Engineer: An arginine on one of the target's strands is met by both chains of this antibody Fv. The target is an HTH iclR-type domain-containing protein from a Gammaproteobacteria bacterium.

Target sequence: MSINEMNKKYNSIEKCLYILSCFSTENSSMSLDEISEKTNFNITTTYRNLQTLIDFGYISRRMDRKYCIGPSFVYLSAVANKDLELSQV

Starting Fv, numbered sequentially along each chain: VH: EVKLVESGGGLVQPGGSLRLSCATSGFDFSKGDMAWVRQPPGKALEWLAFIMFQSPYSTTDYSASVKGRFTISRDNSQSILYLQMNTLRAEDSATYYCAREEMIRGDLAYWGQGTLVTVSA VL: QVLMTQTPLSLPVSLGDQASISCRSSQSLLLSDGNTYLEWYLQKPGQSPKLLIYKASNRVSGVPDRFSGSGSGTDFTLKISRVEAEDLGVYYCFQGSHLPYTFGGGTKLEIK

Folding the sequences together gives this model.
């Protein structure tokens, strides 16, 4: 599926979720270019969705020009553990 | 149209202070990393300071020549970048430019026309 | 702090000549993202600097193709294939790879 086809198929929420799914313990930080390549979203779309994710604290931008998972997930993990009782792990 | 306009330059005595302002328009200032650059008359450009857009902890950095004496800051609600200059010295005499980093390329794509600061007794 | 050394300091030319300006960094400008944040700026008399080249070799839209940037690691070159009057001024290299960022000392391109 081409970059243009990917951009047309998904709404902004879905694109943000795809961006978040690129991060893992093995690949915890990525540049704008690396995220664009992994998602097949064009650079401008990738940048715009990253800005939204940063606004919500789901992504942080580092001084080395890379992006990583942001601190909002620490809070959301604590909230989820409270209701689902996942804290015994 | 992106515009950057510096102001607040002038004549000041050694040991004095000035605050420079950079009024911006034509882009979303709250999403732009910003810098200050100076140029003494007849001399090379000198990068001075940088401030990231990311709130609440906008990361800053400074050249060694001004660290501890100058403070970069921003007011996103007014779209203004500031440079507080304290303990001014004769070697701080220069034209001061504000500049905006192009976020995708990472270069200083947009510059103001500069404001002159003269530090003299 | 990364030291940026530009040569020559002054480059007298005739119109139509080829010009070549060198920039060396004290440290590699290649980052782990695969990008080299080396830029070239032109400052004409009485004007603010203007970006010509970003990421070592990419021309900004509207910059004539007689300008070319090359190099990697620590050694970089700006070439102008046929100097025109509008190209005269002071050229600066700049590194945006390592904070604090730094400019080179400048090269004045002027008529013989």
């Amino acid at each position: 599926m081409s970059i243009n086809e990917m951009n047309k198929k998904y709404n902004s929420i879905e694109k943000c979720l795809y961006i978040l799914s690129c991060f893992s313990t093995e690949n915890s930080s990525m540049s704008l270019d690396e995220i664009s390549e992994k998602t097949n979203f064009n650079i401008t779309t990738t940048y715009r969705n990253l800005q939204t994710l940063i606004d919500f604290g789901y992504i942080s931008r580092r001084m080395d020009r890379k992006y990583c998972i942001g601190p909002s997930f620490v809070y959301l993990s604590a909230v989820a553990n409270k209701d689902l009782e996942l804290s015994q792990v | 149209e992106v515009k950057l306009v510096e102001s607040g330059g002038g004549l000041v005595q050694p040991g004095g202070s000035l605050r420079l302002s950079c009024a911006t328009s034509g882009f979303d200032f709250s999403k732009g990393d910003m810098a200050w650059v100076r140029q003494p008359p007849g001399k090379a450009l000198e990068w001075l300071a940088f401030i990231m857009f990311q709130s609440p902890y906008s990361t800053t950095d400074y050249s060694a020549s001004v660290k501890g004496r100058f403070t970069i800051s921003r007011d996103n609600s007014q779209s203004i970048l500031y440079l507080q200059m304290n303990t001014l010295r004769a070697e701080d005499s220069a034209t001061y430019y504000c500049a905006r980093e192009e976020m995708i390329r990472g270069d200083l794509a947009y510059w103001g026309q500069g404001t002159l600061v003269t530090v003299s007794a | 702090q990364v030291l940026m050394t530009q040569t020559p300091l002054s480059l007298p030319v005739s119109l139509g000549d080829q010009a070549s300006i060198s920039c060396r960094s004290s440290q590699s400008l290649l980052l782990s993202d695969g990008n080299t944040y080396l830029e070239w700026y032109l400052q004409k008399p009485g004007q603010s600097p203007k970006l010509l080249i970003y990421k070592a070799s990419n021309r900004v839209s509207g910059v004539p193709d007689r300008f070319s940037g090359s190099g990697s690691g620590t050694d970089f070159t700006l070439k102008i294939s046929r100097v025109e009057a509008e190209d005269l001024g002071v050229y600066y290299c700049f590194q945006g790879s390592h904070l604090p960022y730094t400019f080179g000392g400048g090269t004045k391109l002027e008529i013989k």

How does the Fv sit?

Analyst: Every structure and outcome here is a computed prediction, with nothing measured. That arginine, target R65, pairs with VH E101 and touches VL Y37, G96 and Y101. Nearby, target R61 pairs with VH D33. On the target's helices, VH I104 rests against L32, I43 and Y47, while VH K31 reaches Q51 and D55. Residues without a VH or VL label are the target's.

Engineer: What does VH M52Y with VL L99K do?

Analyst: It ranks worse than the start. VH M52 lies against R61 and VL L99 against M63, but the mutant has no reliable pose. A bulky ring and a new charge may suit these packing roles poorly.

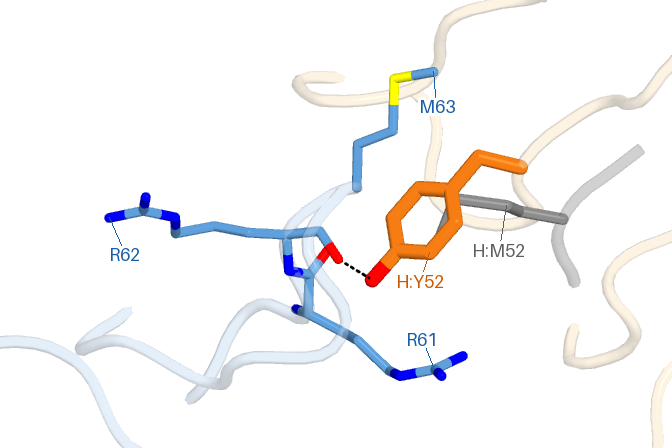
VH M52Y near target R61, R62 and M63, with the old side chain gray, the new one orange and target residues blue. Throughout, dashed lines are the polar contacts of just the one model drawn; the discussion ignores those that don't recur across predictions.

Engineer: And VH K31H/D33T?

Analyst: That ranks better and becomes the baseline. In CDR-H1, histidine trades lysine's salt bridge to D55 for a hydrogen bond and packs against both Q51 and D55. Threonine gives up the R61 salt bridge and hardly reaches it. The histidine's fit may outweigh that loss, though the substitutions are not separated.

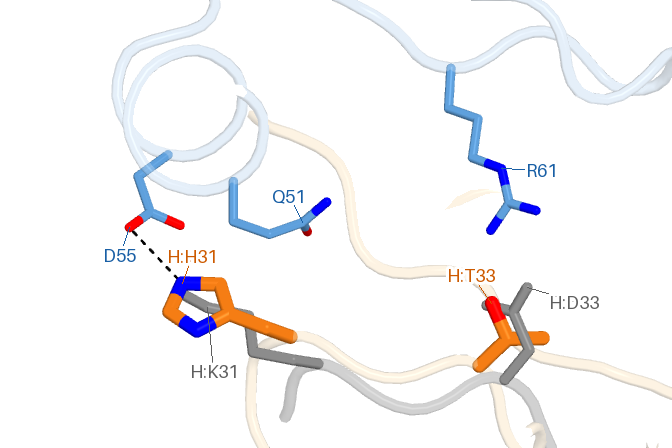
VH K31H/D33T with target Q51, D55 and R61.

Engineer: How about VH F53L with VL Y101F?

Analyst: The pair is computed to be strongly unfavorable, and no dependable pose emerges. In this baseline VH F53 only grazes I54, and VL Y101 only grazes M63 and R65, so their contacts do not explain the drop.

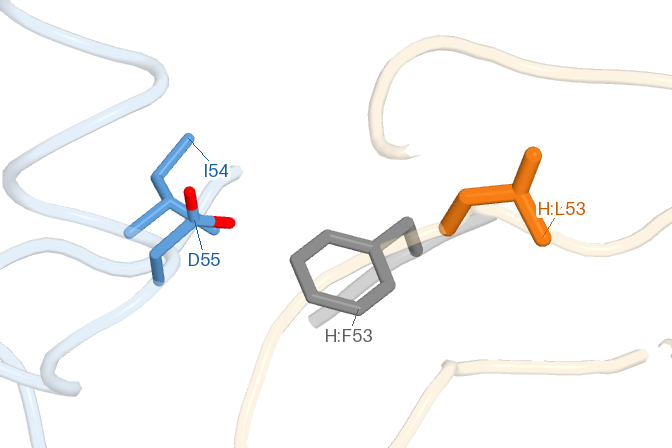
VH F53L beside target I54 and D55.

Engineer: What happens with VH T33D/M52V?

Analyst: It is predicted to bind more tightly, so both carry forward. The restored aspartate regains its salt bridge with R61. In CDR-H2, the shorter, branched valine touches M63 as well as R61. Charge pairing and compact packing plausibly both help.

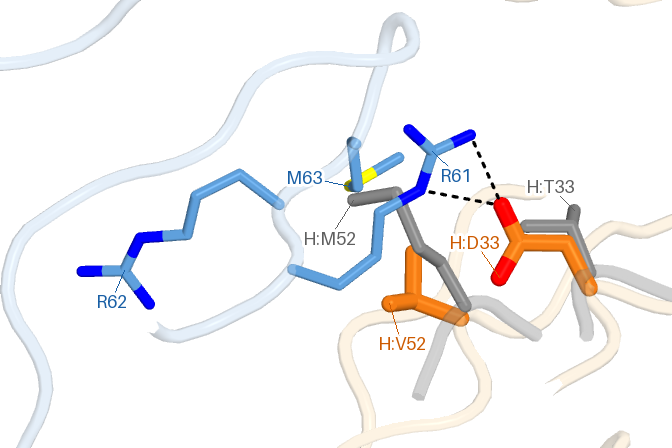
VH T33D/M52V at target R61, R62 and M63, with the old binder laid onto the new pose.

Engineer: Take VH I104W with VL G96E.

Analyst: This mutant ranks far worse. The pose shifts, and tryptophan keeps only Y47 of the isoleucine's partners, losing L32 and I43. VL E96 retains the backbone hydrogen bond to R65 but adds no salt bridge. The indole may be too large for that hydrophobic patch.

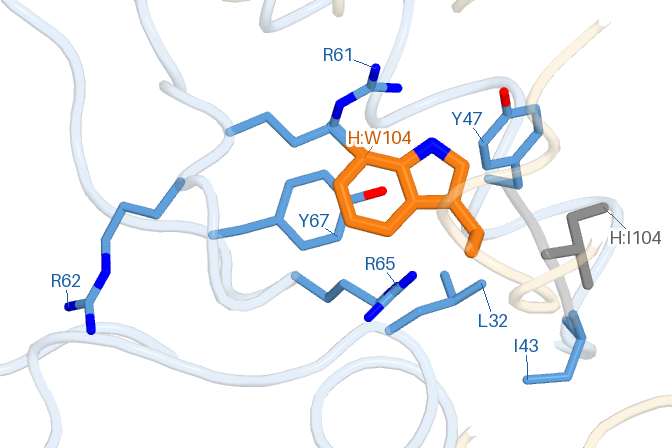
VH I104W among target L32, I43, Y47, R61, R62, R65 and Y67.

Engineer: What of VH V52S with VL D33I/K55Q/G96N?

Analyst: It is far inferior by the score, with no trustworthy pose. The substitutions disturb VH V52's packing on R61 and M63, VL D33's hydrogen bond to S31, VL K55's salt bridge to target D33, and the residue whose backbone binds R65. Any of these could matter.

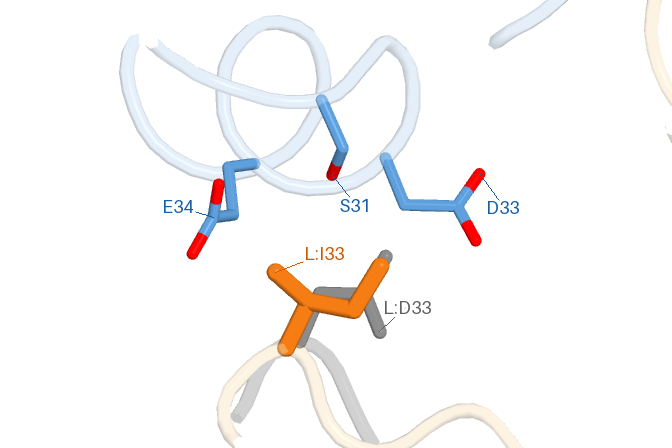
VL D33I near target S31, D33 and E34, with the mutant laid onto the earlier design's pose.

Engineer: And VL D33V/Y37W, both in CDR-L1?

Analyst: They are predicted to diminish binding sharply, and the pose is again uncertain. Valine removes an acid close to target D33, but it cannot make the side-chain hydrogen bond to S31. Tryptophan may also crowd R65, where the tyrosine packs.

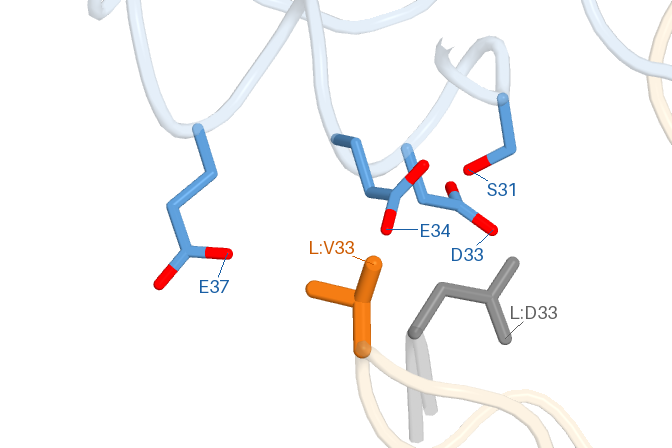
VL D33V near target S31, D33, E34 and E37.

Engineer: What about VH F53A/Q54G/E101L/G106E?

Analyst: This set is superior by the score and is the new baseline. VH L101 surrenders the salt bridges to R61 and R65, but VH E106, also in CDR-H3, takes over both. It packs against R65 too and keeps the backbone hydrogen bond glycine makes there.

In CDR-H2, alanine and glycine lose most contact with I54 and R61, including the glutamine's hydrogen bonds to the target backbone. Meanwhile VH D28 gains a hydrogen bond to Q51, and VH H31 gains backbone-mediated ones with Y47 and Q51. The relocated acid and trimmed loop may let CDR-H1 settle closer, but no single substitution can be credited.

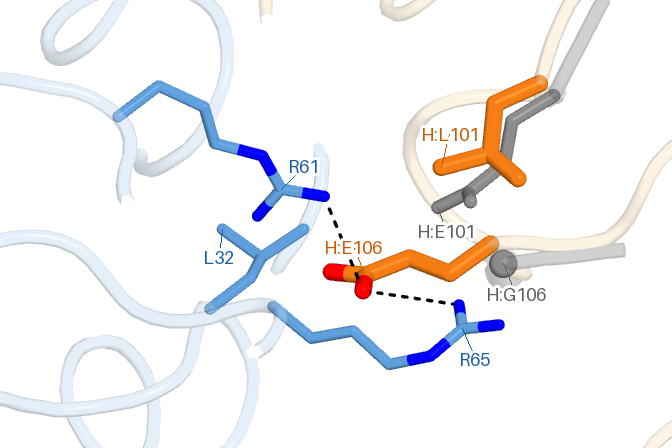
VH E101L/G106E with target L32, R61 and R65.

Engineer: How does VH D28W/D33E/L101I with VL D33N fare?

Analyst: It ranks much worse and cannot be placed with confidence. The replaced residues include VH D28, bonded to Q51, VH D33, paired with R61, and VL D33, resting on S31 and E34. VH L101 has little contact to lose. Altering both CDR-H1 aspartates is a plausible cause.

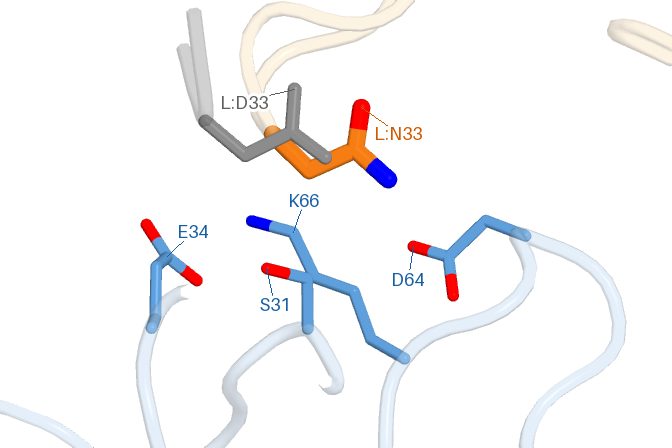
VL D33N near target S31, E34, D64 and K66.

Engineer: And VH D33H/F50E?

Analyst: The prediction is weaker binding. Histidine still packs on R61 but forms no salt bridge. Glutamate still touches M63, though a charge probably suits methionine less than a phenyl ring does. Several CDR-H1 hydrogen bonds to Q51 and Y47 also disappear.

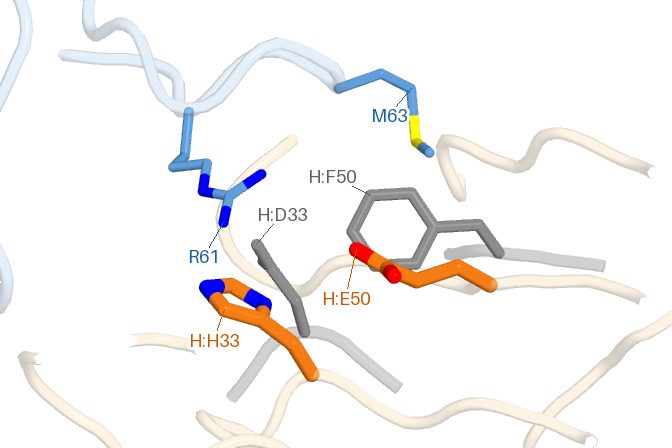
VH D33H/F50E with target R61 and M63.

Engineer: What comes of VH M103Q/I104V with VL S32T/G96D?

Analyst: The combination is computed to be very unfavorable. VH Q103 keeps Y47 but loses R61, and VH V104 keeps only I43. VL T32, like the serine, just brushes E34 and K66. VL D96 adds a salt bridge to R65, which apparently cannot offset the thinner CDR-H3 packing.

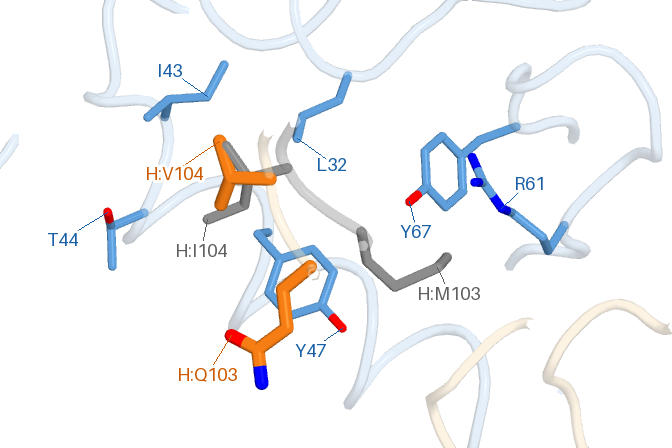
VH M103Q/I104V among target L32, I43, T44, Y47, R61 and Y67.

Engineer: Consider VH V52A with VL N35I.

Analyst: That mutant is predicted to bind far more weakly. Alanine reaches R61 but no longer M63. Isoleucine replaces asparagine's hydrogen bond to target D33 with mere packing, leaving a nonpolar group against a carboxylate. Either could be costly.

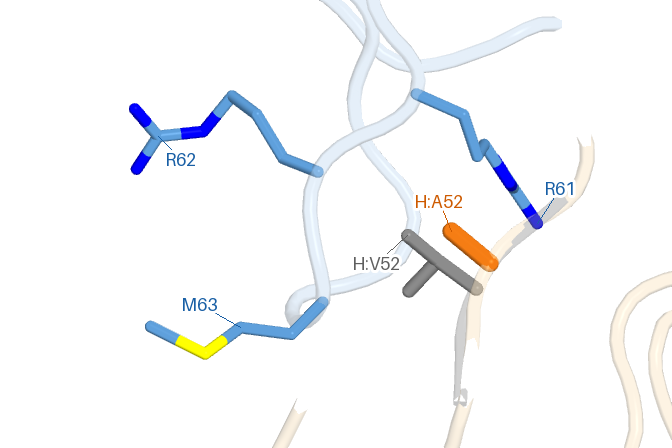
VH V52A near target R61, R62 and M63.

Engineer: What about VH I104V with VL N35T?

Analyst: It ranks far below the baseline. Valine, one carbon shorter, again holds I43 while losing L32 and Y47. Threonine makes no stable target contact, so the bond to target D33 goes too. Reach seems to matter at both positions, although their effects are entangled.

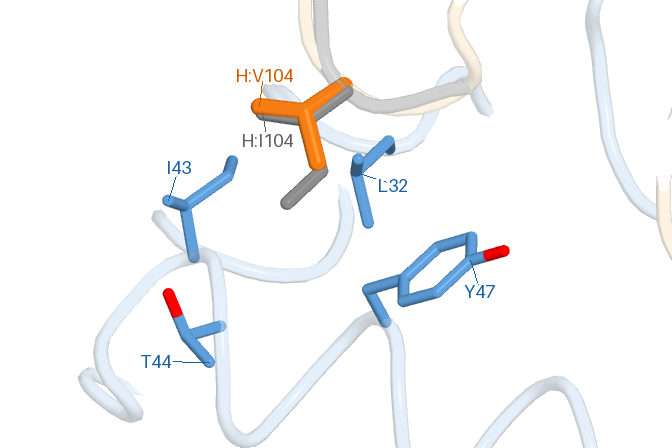
VH I104V with target L32, I43, T44 and Y47.

Engineer: And VH E106Q with VL Y37Q?

Analyst: This pair is inferior by the score. VH Q106 still lies against R65 but loses both salt bridges and the backbone hydrogen bond, while VL Q37 lets go of R65. An amide resembles glutamate in shape, which suggests the charge matters, though the lost tyrosine may contribute.

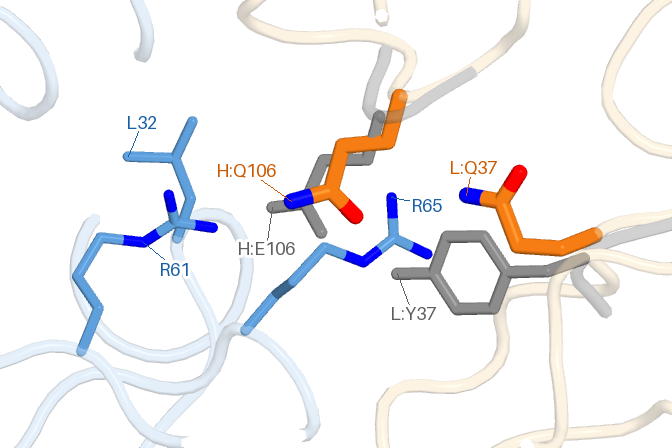
VH E106Q and VL Y37Q with target L32, R61 and R65.

Engineer: How does VH H31N/M103L come out?

Analyst: It is predicted to diminish binding greatly. Asparagine still rests on Q51 but makes none of histidine's hydrogen bonds with Y47, Q51 and D55. Leucine keeps Y47 and loses R61, perhaps lacking methionine's flexible reach.

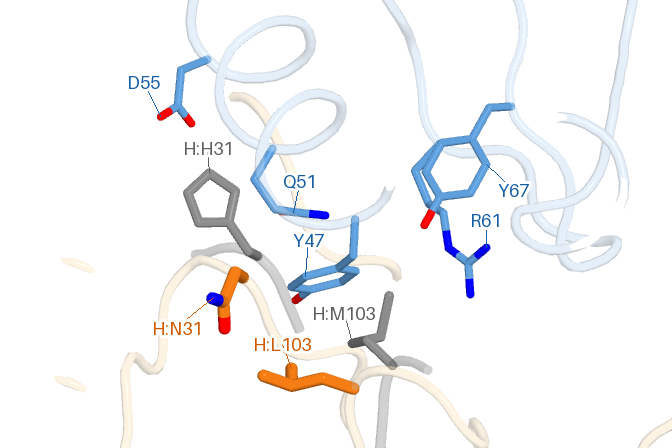
VH H31N/M103L among target Y47, Q51, D55, R61 and Y67.

Engineer: What does VH D33E with VL Y37M give?

Analyst: A much worse ranking. Glutamate keeps the R61 salt bridge without aspartate's packing, and several CDR-H1 hydrogen bonds to Q51 and Y47 vanish. Methionine scarcely meets R65. The longer acid may displace its loop, or the missing aromatic ring may be responsible.

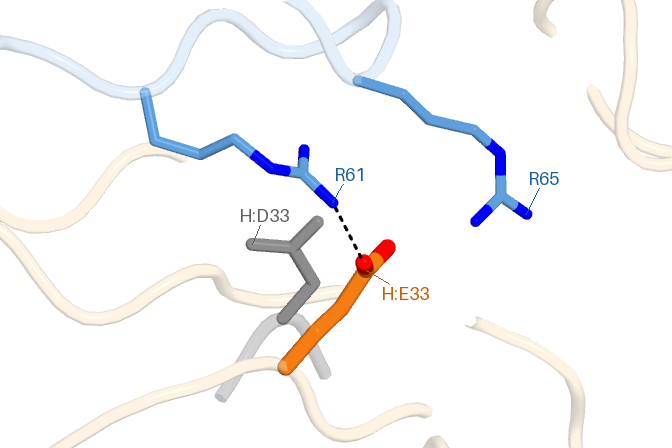
VH D33E with target R61 and R65.

Engineer: And VH G54A with VL K55R?

Analyst: It is computed to be unfavorable. Alanine only skims I54 and R61, and arginine preserves the salt bridge to target D33, so the local contacts explain little. Elsewhere, some CDR-H1 hydrogen bonds to Q51 are lost.

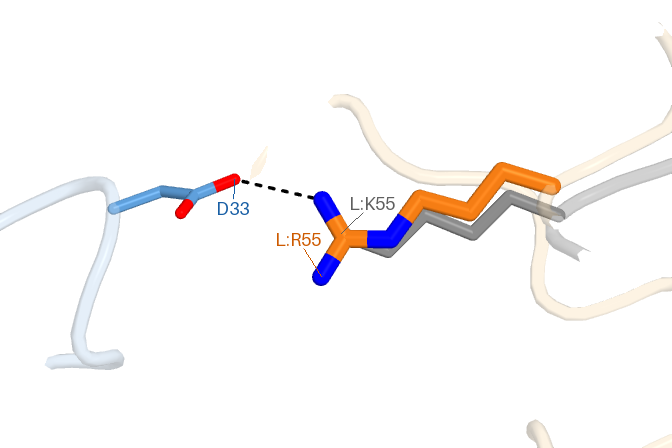
VL K55R beside target D33.

Engineer: Which design is best overall?

Analyst: The one carrying VH K31H/M52V/F53A/Q54G/E101L/G106E, with VL unchanged. It ranks far better than the start, and its predicted interface is moderately confident.

Final sequence: VH: EVKLVESGGGLVQPGGSLRLSCATSGFDFSHGDMAWVRQPPGKALEWLAFIVAGSPYSTTDYSASVKGRFTISRDNSQSILYLQMNTLRAEDSATYYCARLEMIREDLAYWGQGTLVTVSA VL: QVLMTQTPLSLPVSLGDQASISCRSSQSLLLSDGNTYLEWYLQKPGQSPKLLIYKASNRVSGVPDRFSGSGSGTDFTLKISRVEAEDLGVYYCFQGSHLPYTFGGGTKLEIK

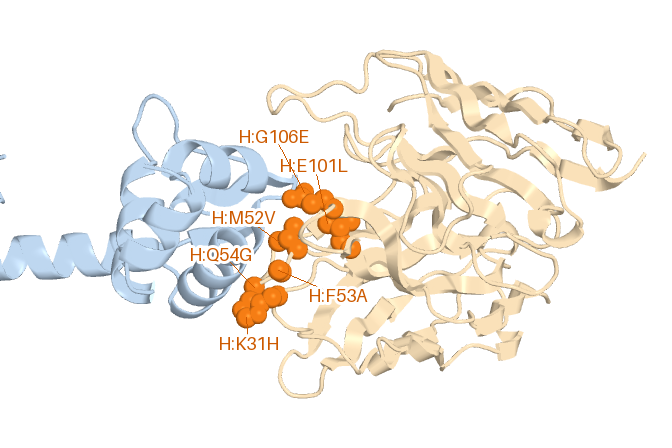
The whole final complex, with the target pale blue, the binder pale orange and side chains that differ from the start as orange spheres.

Engineer: What does this target want from a binder?

Analyst: The predictions favor well-placed acids at its arginines: aspartate at VH 33 for R61, and glutamate at VH 106 bridging R61 and R65, with VL Y37 and the VL G96 backbone also holding R65. They favor histidine at VH 31, alongside VH D28, for hydrogen bonding around Q51 and D55.

The favored packing uses isoleucine at VH 104 across L32, I43 and Y47, methionine at VH 103 between Y47 and R61, and VH F50, VH V52 and VL L99 around M63. Target D33 is best met by VL N35 and VL K55, and small residues are accommodated at VH 53 and 54.

Because every mutant combines substitutions, each preference is an inference. With that caveat, the predictions argue against resizing VH 104 or shrinking VH 52 below valine, placing charges against M63, neutralizing VH E106, or replacing VL D33, N35 and Y37.